Designing a nanobody against the UPF0235 protein Bpro_1104

How does a binder grip a surface where proline-rich loops and hydrophobic side chains lie among charged groups? It has to cover the nonpolar parts while leaving each charge either water or a partner. This is the problem posed by the site on Bpro_1104, a UPF0235 protein from Polaromonas.

Target sequence: MATIPPDAPFLRIEKNGDVLVDVHVVPNAAKTQPVGLHGEPGQLALRLRLQVPPVDGKANQALIRWLAHSLGVPQNAITPVRGETSRRKQLRVSAAVASRAAWDDLVAAIPSS

Starting nanobody (VHH) sequence: EVQLLESGGGLVQPGGSLRLSCAASGFTHDNYFDSWVRQAPGKGPEWVSGIMTSSGRAYYADSVKGRFTISRDNSKNTLYLQMNSLRAEDTAVYYCAKIRYSLYPASDKIYRGQGTLVTVSS

Structure prediction before any mutation:
């Protein structure tokens, strides 16, 4: 079984080893950067400023590219699950790469104070 | 079996400070996201701050960044929220919550106390 840090409230591992990543996108930013968490208790998402116009499809592509780079995995290992027209998005990272992805680097990029 | 008991609420003037405490008992040795959640009259719950018990990494809602500080005393299994520069919009019942995230796509388990009232009024 692949092991990921259990302490990221925006991550879920599925039975097959895929990892779901919940993200709340703030588009039209000067640069892409995580800024904290967003959402209701128990449904928190990674709050991410994203350097992209607020146009559907553009945000999804930019988000997948950023996440793949952050985790050090191929873009094609990441697929959208839901929220393609919403600021709240859910992505799936394939089990094939999830065990070697740089989850600690992703979490460390989030401001802690 | 499990208990969360909040304390430290009260009436304070704008600009004042309060420190909330949450004593926890009966919980397993699992990792949790220990959180403060507040609910103002007539509104839904709002997540305020949380801390990962495994790493000590703290997170804050934008509305409280720079004014509130979350911390834990592991020896007492107690969660704290230092609230400074309080404003009228901070008035709410504050609940401590422990969130144990599921490793599979299932509902997270959320434990919550009875709450402590904070009133910010001149």
């Amino acid at each position: 079984m692949a092991t990921i840090p259990p302490d990221a409230p925006f991550l879920r591992i599925e039975k097959n080893g895929d990892v779901l990543v919940d993200v709340h996108v703030v588009p039209n930013a000067a640069k892409t950067q995580p800024v904290g968490l967003h959402g209701e208790p128990g449904q928190l998402a990674l709050r991410l400023r994203l350097q992209v116009p607020p146009v559907d499809g553009k945000a999804n592509q930019a988000l997948i590219r950023w996440l793949a780079h952050s985790l050090g995995v191929p873009q094609n290992a990441i697929t959208p699950v839901r929220g393609e027209t919403s600021r709240r998005k859910q992505l799936r990272v394939s089990a094939a790469v999830a065990s070697r992805a740089a989850w600690d680097d992703l979490v460390a990029a989030i401001p802690s104070s | 079996e499990v208990q969360l008991l909040e304390s430290g609420g009260g009436l304070v003037q704008p600009g004042g400070s309060l420190r909330l405490s949450c004593a926890a008992s009966g919980f397993t040795h699992d990792n949790y996201f220990d959180s403060w959640v507040r609910q103002a009259p007539g509104k839904g719950p709002e997540w305020v701050s949380g801390i990962m018990t495994s790493s000590g990494r703290a997170y804050y809602a934008d509305s409280v960044k720079g004014r509130f500080t979350i911390s834990r005393d592991n020896s007492k299994n107690t969660l704290y929220l230092q609230m400074n520069s309080l404003r009228a919009e901070d008035t709410a019942v504050y609940y401590c919550a422990k969130i144990r995230y599921s490793l599979y796509p299932a509902s997270d388990k959320i434990y919550r106390g009875q709450g402590t009232l904070v009133t910010v009024s001149s």

Every structure and every binding outcome described here is computed, not measured. Residues are numbered sequentially along each chain, with no antibody numbering scheme.

In the starting model, binder Phe33 of CDR1 and the framework residues Val37 and Trp47 together cover target Pro9, Leu37, Pro41 and Leu44. Binder Asn31, Met52 and Ser54 gather around target Asp7, while binder Asp62 and Asp108 form salt bridges with target Arg47 and Arg12, respectively. Each trial mutates the current lead, meaning the best design so far, and is judged against it.

1. What happens when the binder receives p.Asn31Asp, p.Arg57Phe and p.Tyr101Asp, one in each CDR? The combination is predicted to weaken binding greatly. In the current lead, these positions rest against target Asp7, Val107, and Pro9 with Arg12, respectively. The variant has no reliable pose, so its contacts are unknown. A carboxylate beside target Asp7 may be repelled, but no single mutation can be blamed.

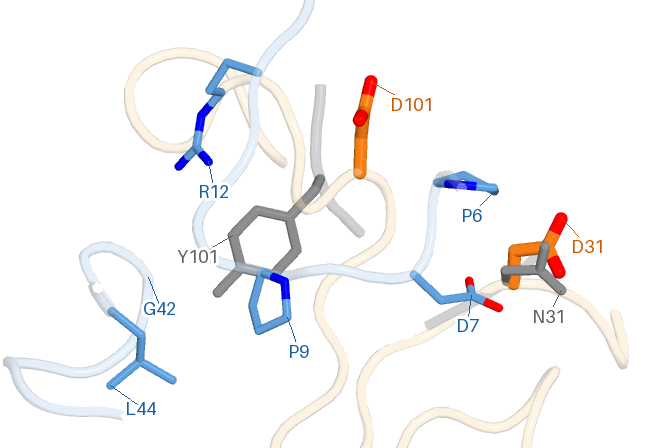
Mutations p.Tyr101Asp and p.Asn31Asp are overlaid on the earlier pose, with old side chains gray, new ones orange, and target residues, including Asp7, Pro9 and Arg12, blue. The close-ups each come from a single predicted structure, whose polar contacts are dashed; the text follows the consensus of the predictions, so the two can differ.

2. How does p.Met52Asn in CDR2 fare alongside p.Ile99Lys and p.Asp108Glu in CDR3? This variant scores far below the current lead. Beforehand, binder Met52 touches target Asp7, binder Ile99 touches target Gly42, and binder Asp108 pairs with target Arg12. Afterward, the binder cannot be placed with confidence. Glutamate keeps the charge, so making two hydrophobic side chains polar is perhaps the greater disturbance.

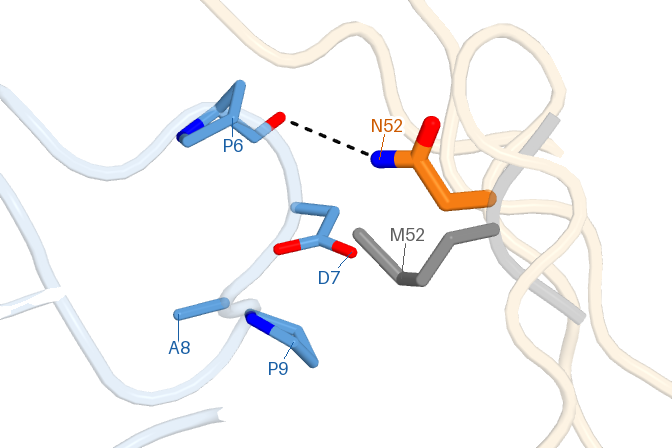
Mutation p.Met52Asn is shown with target Pro6, Asp7, Ala8 and Pro9.

3. What follows from p.Asn31Tyr, p.Met52Arg and p.Leu103Met? A large predicted loss follows. Binder Asn31 and Met52 both lie against target Asp7, whereas Leu103 in CDR3 only grazes target Ile13 and Glu14. Arginine could in principle pair with the aspartate, but no dependable pose emerges to show this or to explain the loss.

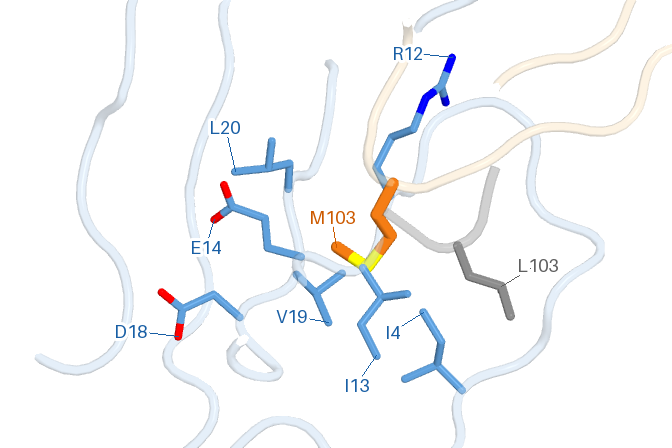
Mutation p.Leu103Met is superimposed on the earlier pose near target Arg12, Ile13 and Glu14.

4. Does p.Ile110Leu in CDR3 make a difference? Predicted binding is essentially unchanged, and the starting design remains the current lead. The binder's isoleucine brushes target Pro41 and Gly42, and the leucine makes no consistent contact. Moving a methyl branch at such a marginal position plausibly matters little.

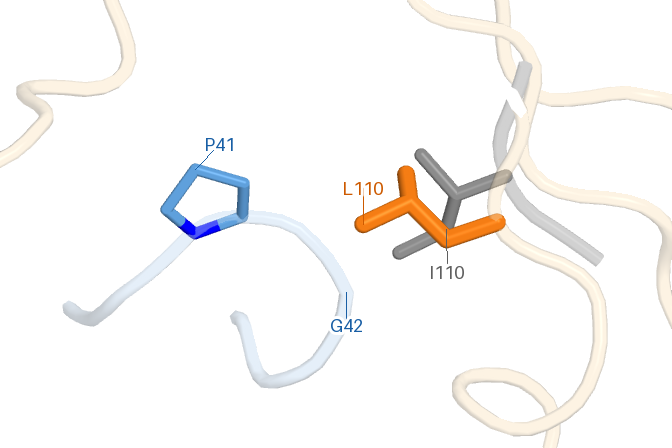
Mutation p.Ile110Leu appears beside target Pro41 and Gly42.

5. What is the effect of p.Met52Phe and p.Arg57Gln in CDR2 with p.Ala106Trp in CDR3? Together they are predicted to weaken binding sharply. Binder Met52 and Arg57 originally lean on target Asp7 and Val107, respectively, and binder Ala106 just reaches target Arg12. The two new aromatic groups may be hard to accommodate, though the variant's placement is too uncertain to tell.

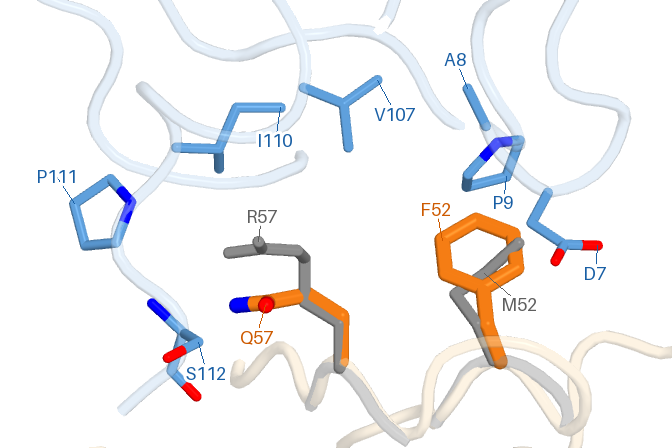
Mutations p.Met52Phe and p.Arg57Gln are laid onto the earlier pose near target Asp7, Ala8 and Val107.

6. Where do p.Phe33Tyr, p.Ser54Asp and p.Pro105Leu leave the design? It scores far below the current lead. Binder Phe33 sits among target Pro9, Leu37 and Leu44, binder Ser54 hydrogen-bonds to target Asp7, and binder Pro105 meets target Glu14. No trustworthy new pose is found. A hydroxyl in a nonpolar patch and an acid facing another acid are both possible costs.

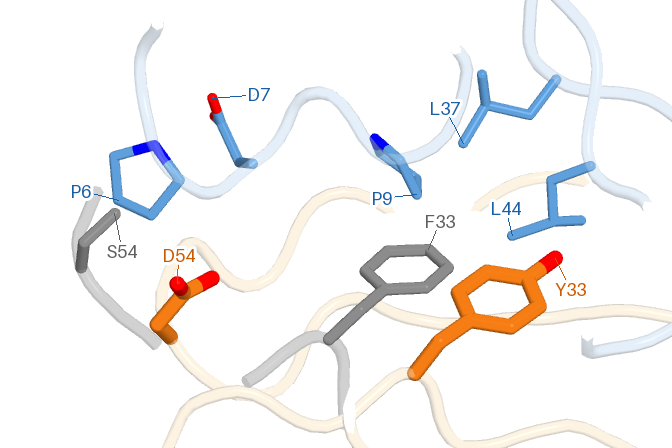
Mutations p.Phe33Tyr and p.Ser54Asp are drawn with target Asp7, Pro9, Leu37 and Leu44.

7. What comes of combining p.Asn31Tyr in CDR1 with p.Tyr104Gly and p.Ile110Leu in CDR3? The result is a predicted gain, and all three mutations enter the current lead. Binder position 31 trades target Asp7 for Pro5, whose ring suits an aromatic partner. Binder Gly104 gives up the tyrosine's contacts with target Glu14 and Lys15 and only skims Ile13, while binder Leu110 settles against target Pro41. Elsewhere, binder Arg57 gains a salt bridge to target Asp7, and binder Tyr59 leaves target Ile110 to touch Ala8 and hydrogen-bond to the Asp7 backbone. The benefit may come from this wider rearrangement, and it cannot be credited to one mutation.

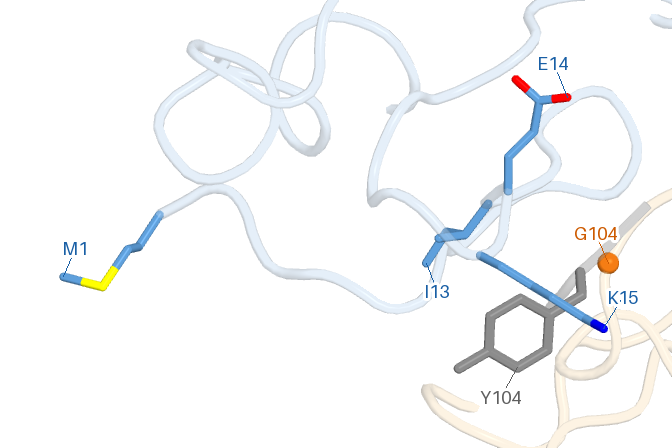
Mutation p.Tyr104Gly is shown near target Ile13, Glu14 and Lys15.

8. How does p.Met52Asn behave alone? It is predicted to weaken binding severely. In the current lead, this CDR2 methionine lies along target Asp7 and Ala8, whereas the asparagine variant has no convincing pose. With the mutation now isolated, a reasonable inference is that a short polar amide cannot replace methionine's long, flexible, nonpolar surface.

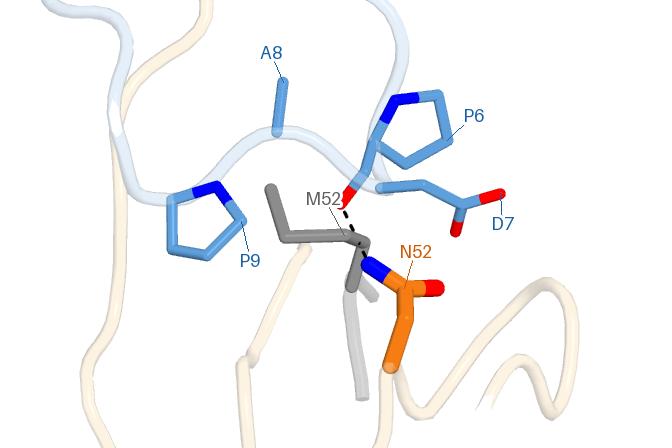
Mutation p.Met52Asn appears against the target stretch from Pro6 to Pro9.

9. What do p.Tyr31Trp, p.Phe33Tyr and p.Ser54His do together? They bring a large predicted loss. Binder Tyr31 rests on target Pro5, binder Phe33 covers target Pro9 and Leu44, and binder Ser54 lightly touches target Pro6 and Asp7. Every replacement is bigger, so crowding is possible, but the new contacts cannot be modelled reliably.

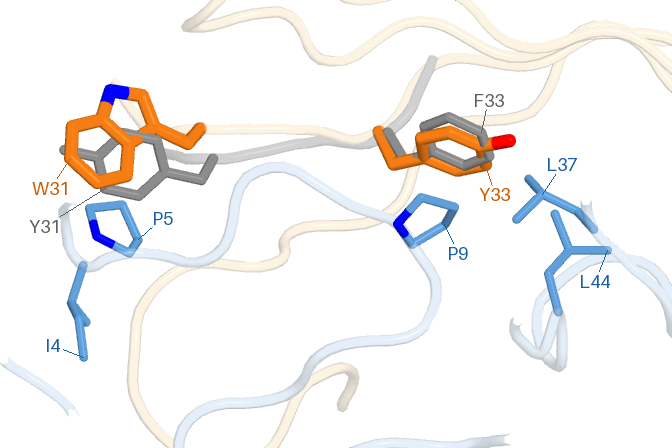
Mutations p.Phe33Tyr and p.Tyr31Trp are overlaid on the earlier pose with target Pro5, Pro9, Leu37 and Leu44.

10. How does the design respond to p.Phe33Leu in CDR1? It scores far below the current lead. Leucine keeps the contact with target Pro9 but no longer reaches Leu44. Binder Tyr31 also loses target Pro5, binder Tyr59 loses target Ala8, and binder Arg57 exchanges its salt bridge with target Asp7 for a hydrogen bond to the backbone of target Ile110. Hydrophobicity alone seems insufficient: the phenyl ring probably spans this patch in a way that steadies neighbouring contacts.

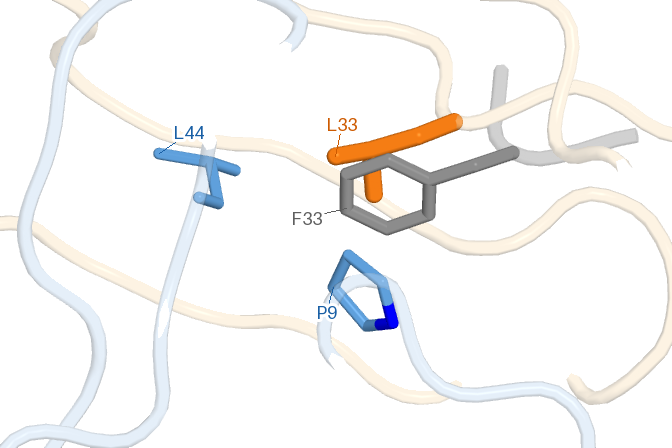
Mutation p.Phe33Leu is drawn with target Pro9 and Leu44.

11. What does p.Pro105Arg in CDR3 bring? It brings a predicted loss. Proline lies against target Leu20 in the current lead, while arginine finds no lasting contact. The mutation removes a nonpolar contact and may also loosen the loop, since proline restricts the backbone.

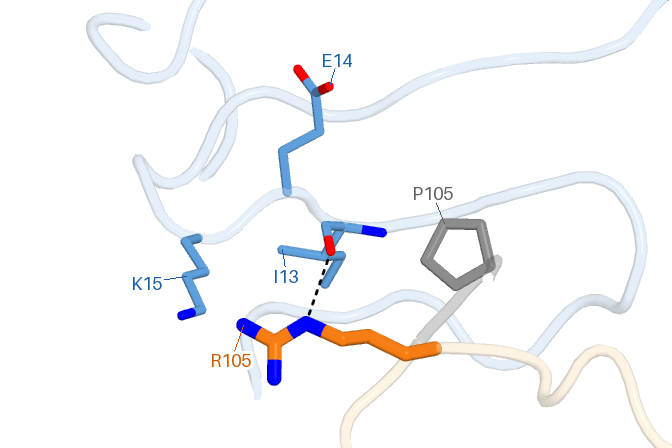
Mutation p.Pro105Arg is shown near target Ile13, Glu14 and Lys15, with the old binder laid onto the new pose.

12. What happens with p.Ser55Thr in CDR2? Binding is predicted to weaken greatly. Binder Ser55 hydrogen-bonds to target Asp7, and the threonine variant cannot be positioned with any assurance. Threonine retains the hydroxyl, so its extra methyl group may crowd the loop or alter its preferred shape.

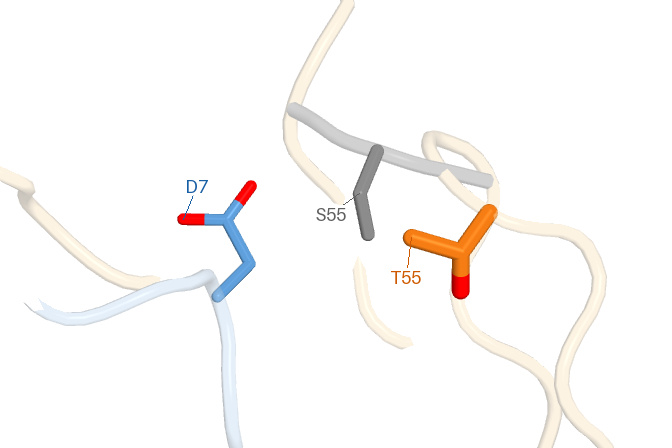
Mutation p.Ser55Thr appears beside target Asp7.

13. And if p.Ser55Thr is joined by p.Ile99Glu and p.Pro105Phe in CDR3? The predicted loss is again large. The serine's hydrogen bond to target Asp7, the isoleucine's contact with target Gly42 and the proline's with target Leu20 give way to an uncertain pose. Because p.Ser55Thr is so costly alone, this trial says little about the other two mutations.

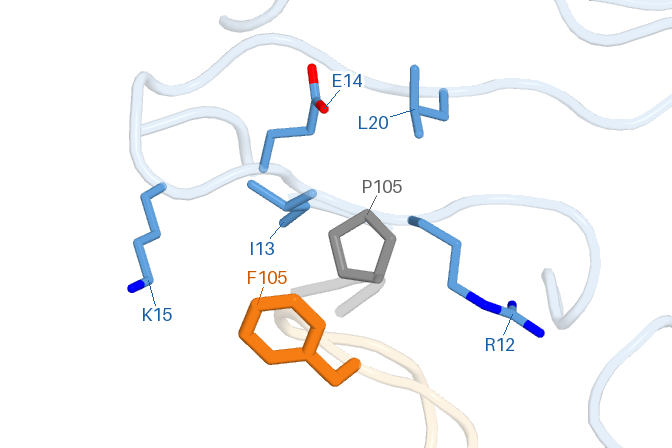
Mutation p.Pro105Phe is drawn with target Arg12, Glu14 and Leu20.

14. How does p.Tyr101Arg in CDR3 fare? It is predicted to strengthen binding and joins the current lead. The tyrosine rests against target Pro6 and Arg12. Arginine keeps the contact with target Arg12, hydrogen-bonds to the backbone of target Pro9 and forms a salt bridge with target Asp22, which apparently outweighs the like charge of nearby target Arg88. The pose also shifts: binder Tyr31 moves from target Pro5 to Asp7, binder Phe33 reaches target Leu37, and framework Pro45 meets target Pro41. Binder Ser55 and Arg57 lose their respective hydrogen bond and salt bridge to target Asp7.

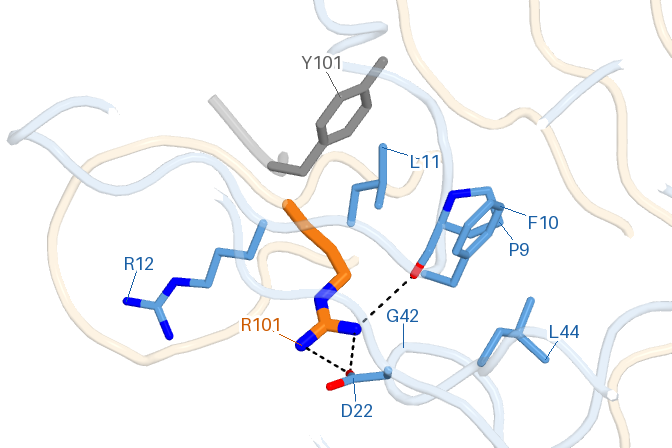
Mutation p.Tyr101Arg is shown among target Pro9, Arg12 and Asp22.

15. What results from p.Tyr59Glu in CDR2 with p.Ile99Phe and p.Arg100Asn in CDR3? The variant scores far below the current lead. Binder Tyr59 spreads across target Leu37, Ile110, Pro111 and Ser112, binder Arg100 touches target Pro6, and binder Ile99 by now has no regular partner. The new pose is unreliable, but putting a charge in place of a ring on a largely nonpolar surface is one plausible cause.

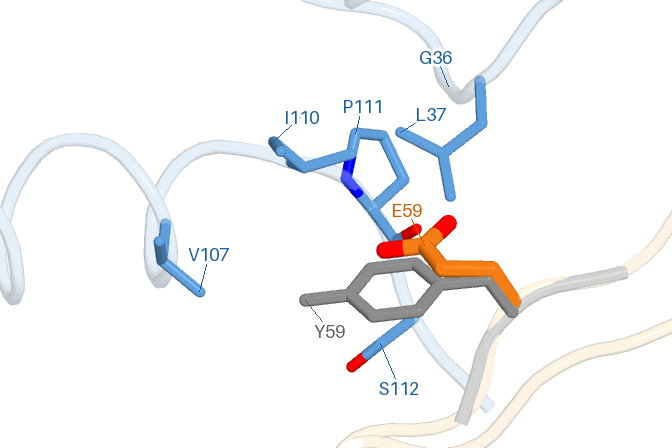
Mutation p.Tyr59Glu is superimposed on the earlier pose near target Leu37, Ile110, Pro111 and Ser112.

16. How do p.Leu103Lys, p.Asp108Ile and p.Leu110Val, all in CDR3, affect the design? They produce a large predicted loss. Binder position 103 stays without a stable contact, and Val110 touches target Pro41 as leucine does. Binder Ile108 meets target Arg12 and Gly42, whereas the current lead's aspartate has no steady partner. However, binder Pro45 loses target Pro41, binder Arg100 loses target Pro6, and binder Arg101 loses its hydrogen bond to target Pro9. The new local packing seemingly cannot repay these losses.

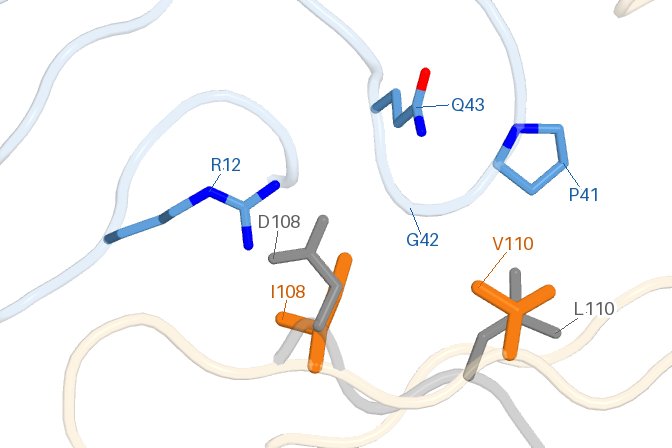
Mutations p.Leu110Val and p.Asp108Ile appear with target Arg12, Pro41 and Gly42.

The best design overall comes from trial 14 and carries p.Asn31Tyr, p.Tyr101Arg, p.Tyr104Gly and p.Ile110Leu. It scores far above the start, and its interface is modelled with confidence.

Final sequence: EVQLLESGGGLVQPGGSLRLSCAASGFTHDYYFDSWVRQAPGKGPEWVSGIMTSSGRAYYADSVKGRFTISRDNSKNTLYLQMNSLRAEDTAVYYCAKIRRSLGPASDKLYRGQGTLVTVSS

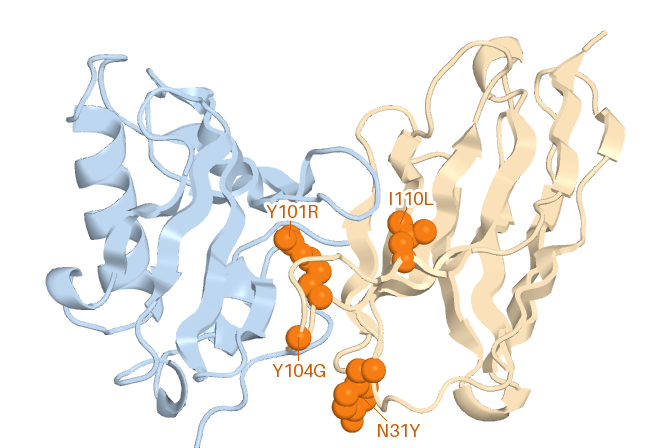
The whole final complex is shown with the target pale blue, the binder pale orange and side chains that differ from the start as orange spheres.

What does this target want from a binder? The predictions favor a nonpolar centre, with binder Phe33, Trp47 and Tyr59 around target Leu37, binder Val37, Pro45 and Leu110 on target Pro41, and binder Met52 along target Asp7, Ala8 and Val107. Single mutations support phenylalanine over leucine at binder position 33, methionine over asparagine at 52, serine over threonine at 55 and proline over arginine at 105.

Around that centre, they favor well-placed polar groups, most clearly an arginine at binder position 101 that reaches target Asp22 and the Pro9 backbone. In the final model, binder Thr53 and Ser54 also hydrogen-bond to target Asp7, and binder Asp62 pairs with target Arg47. Binder Tyr31, Gly104 and Leu110 are supported only as a set.

The predictions argue against shortening the central hydrophobic side chains or adding a branch at binder position 55. More tentatively, since these mutations come only in combinations, they discourage acids near target Asp7, a hydroxyl on the ring at binder position 33 and a charge in place of binder Tyr59.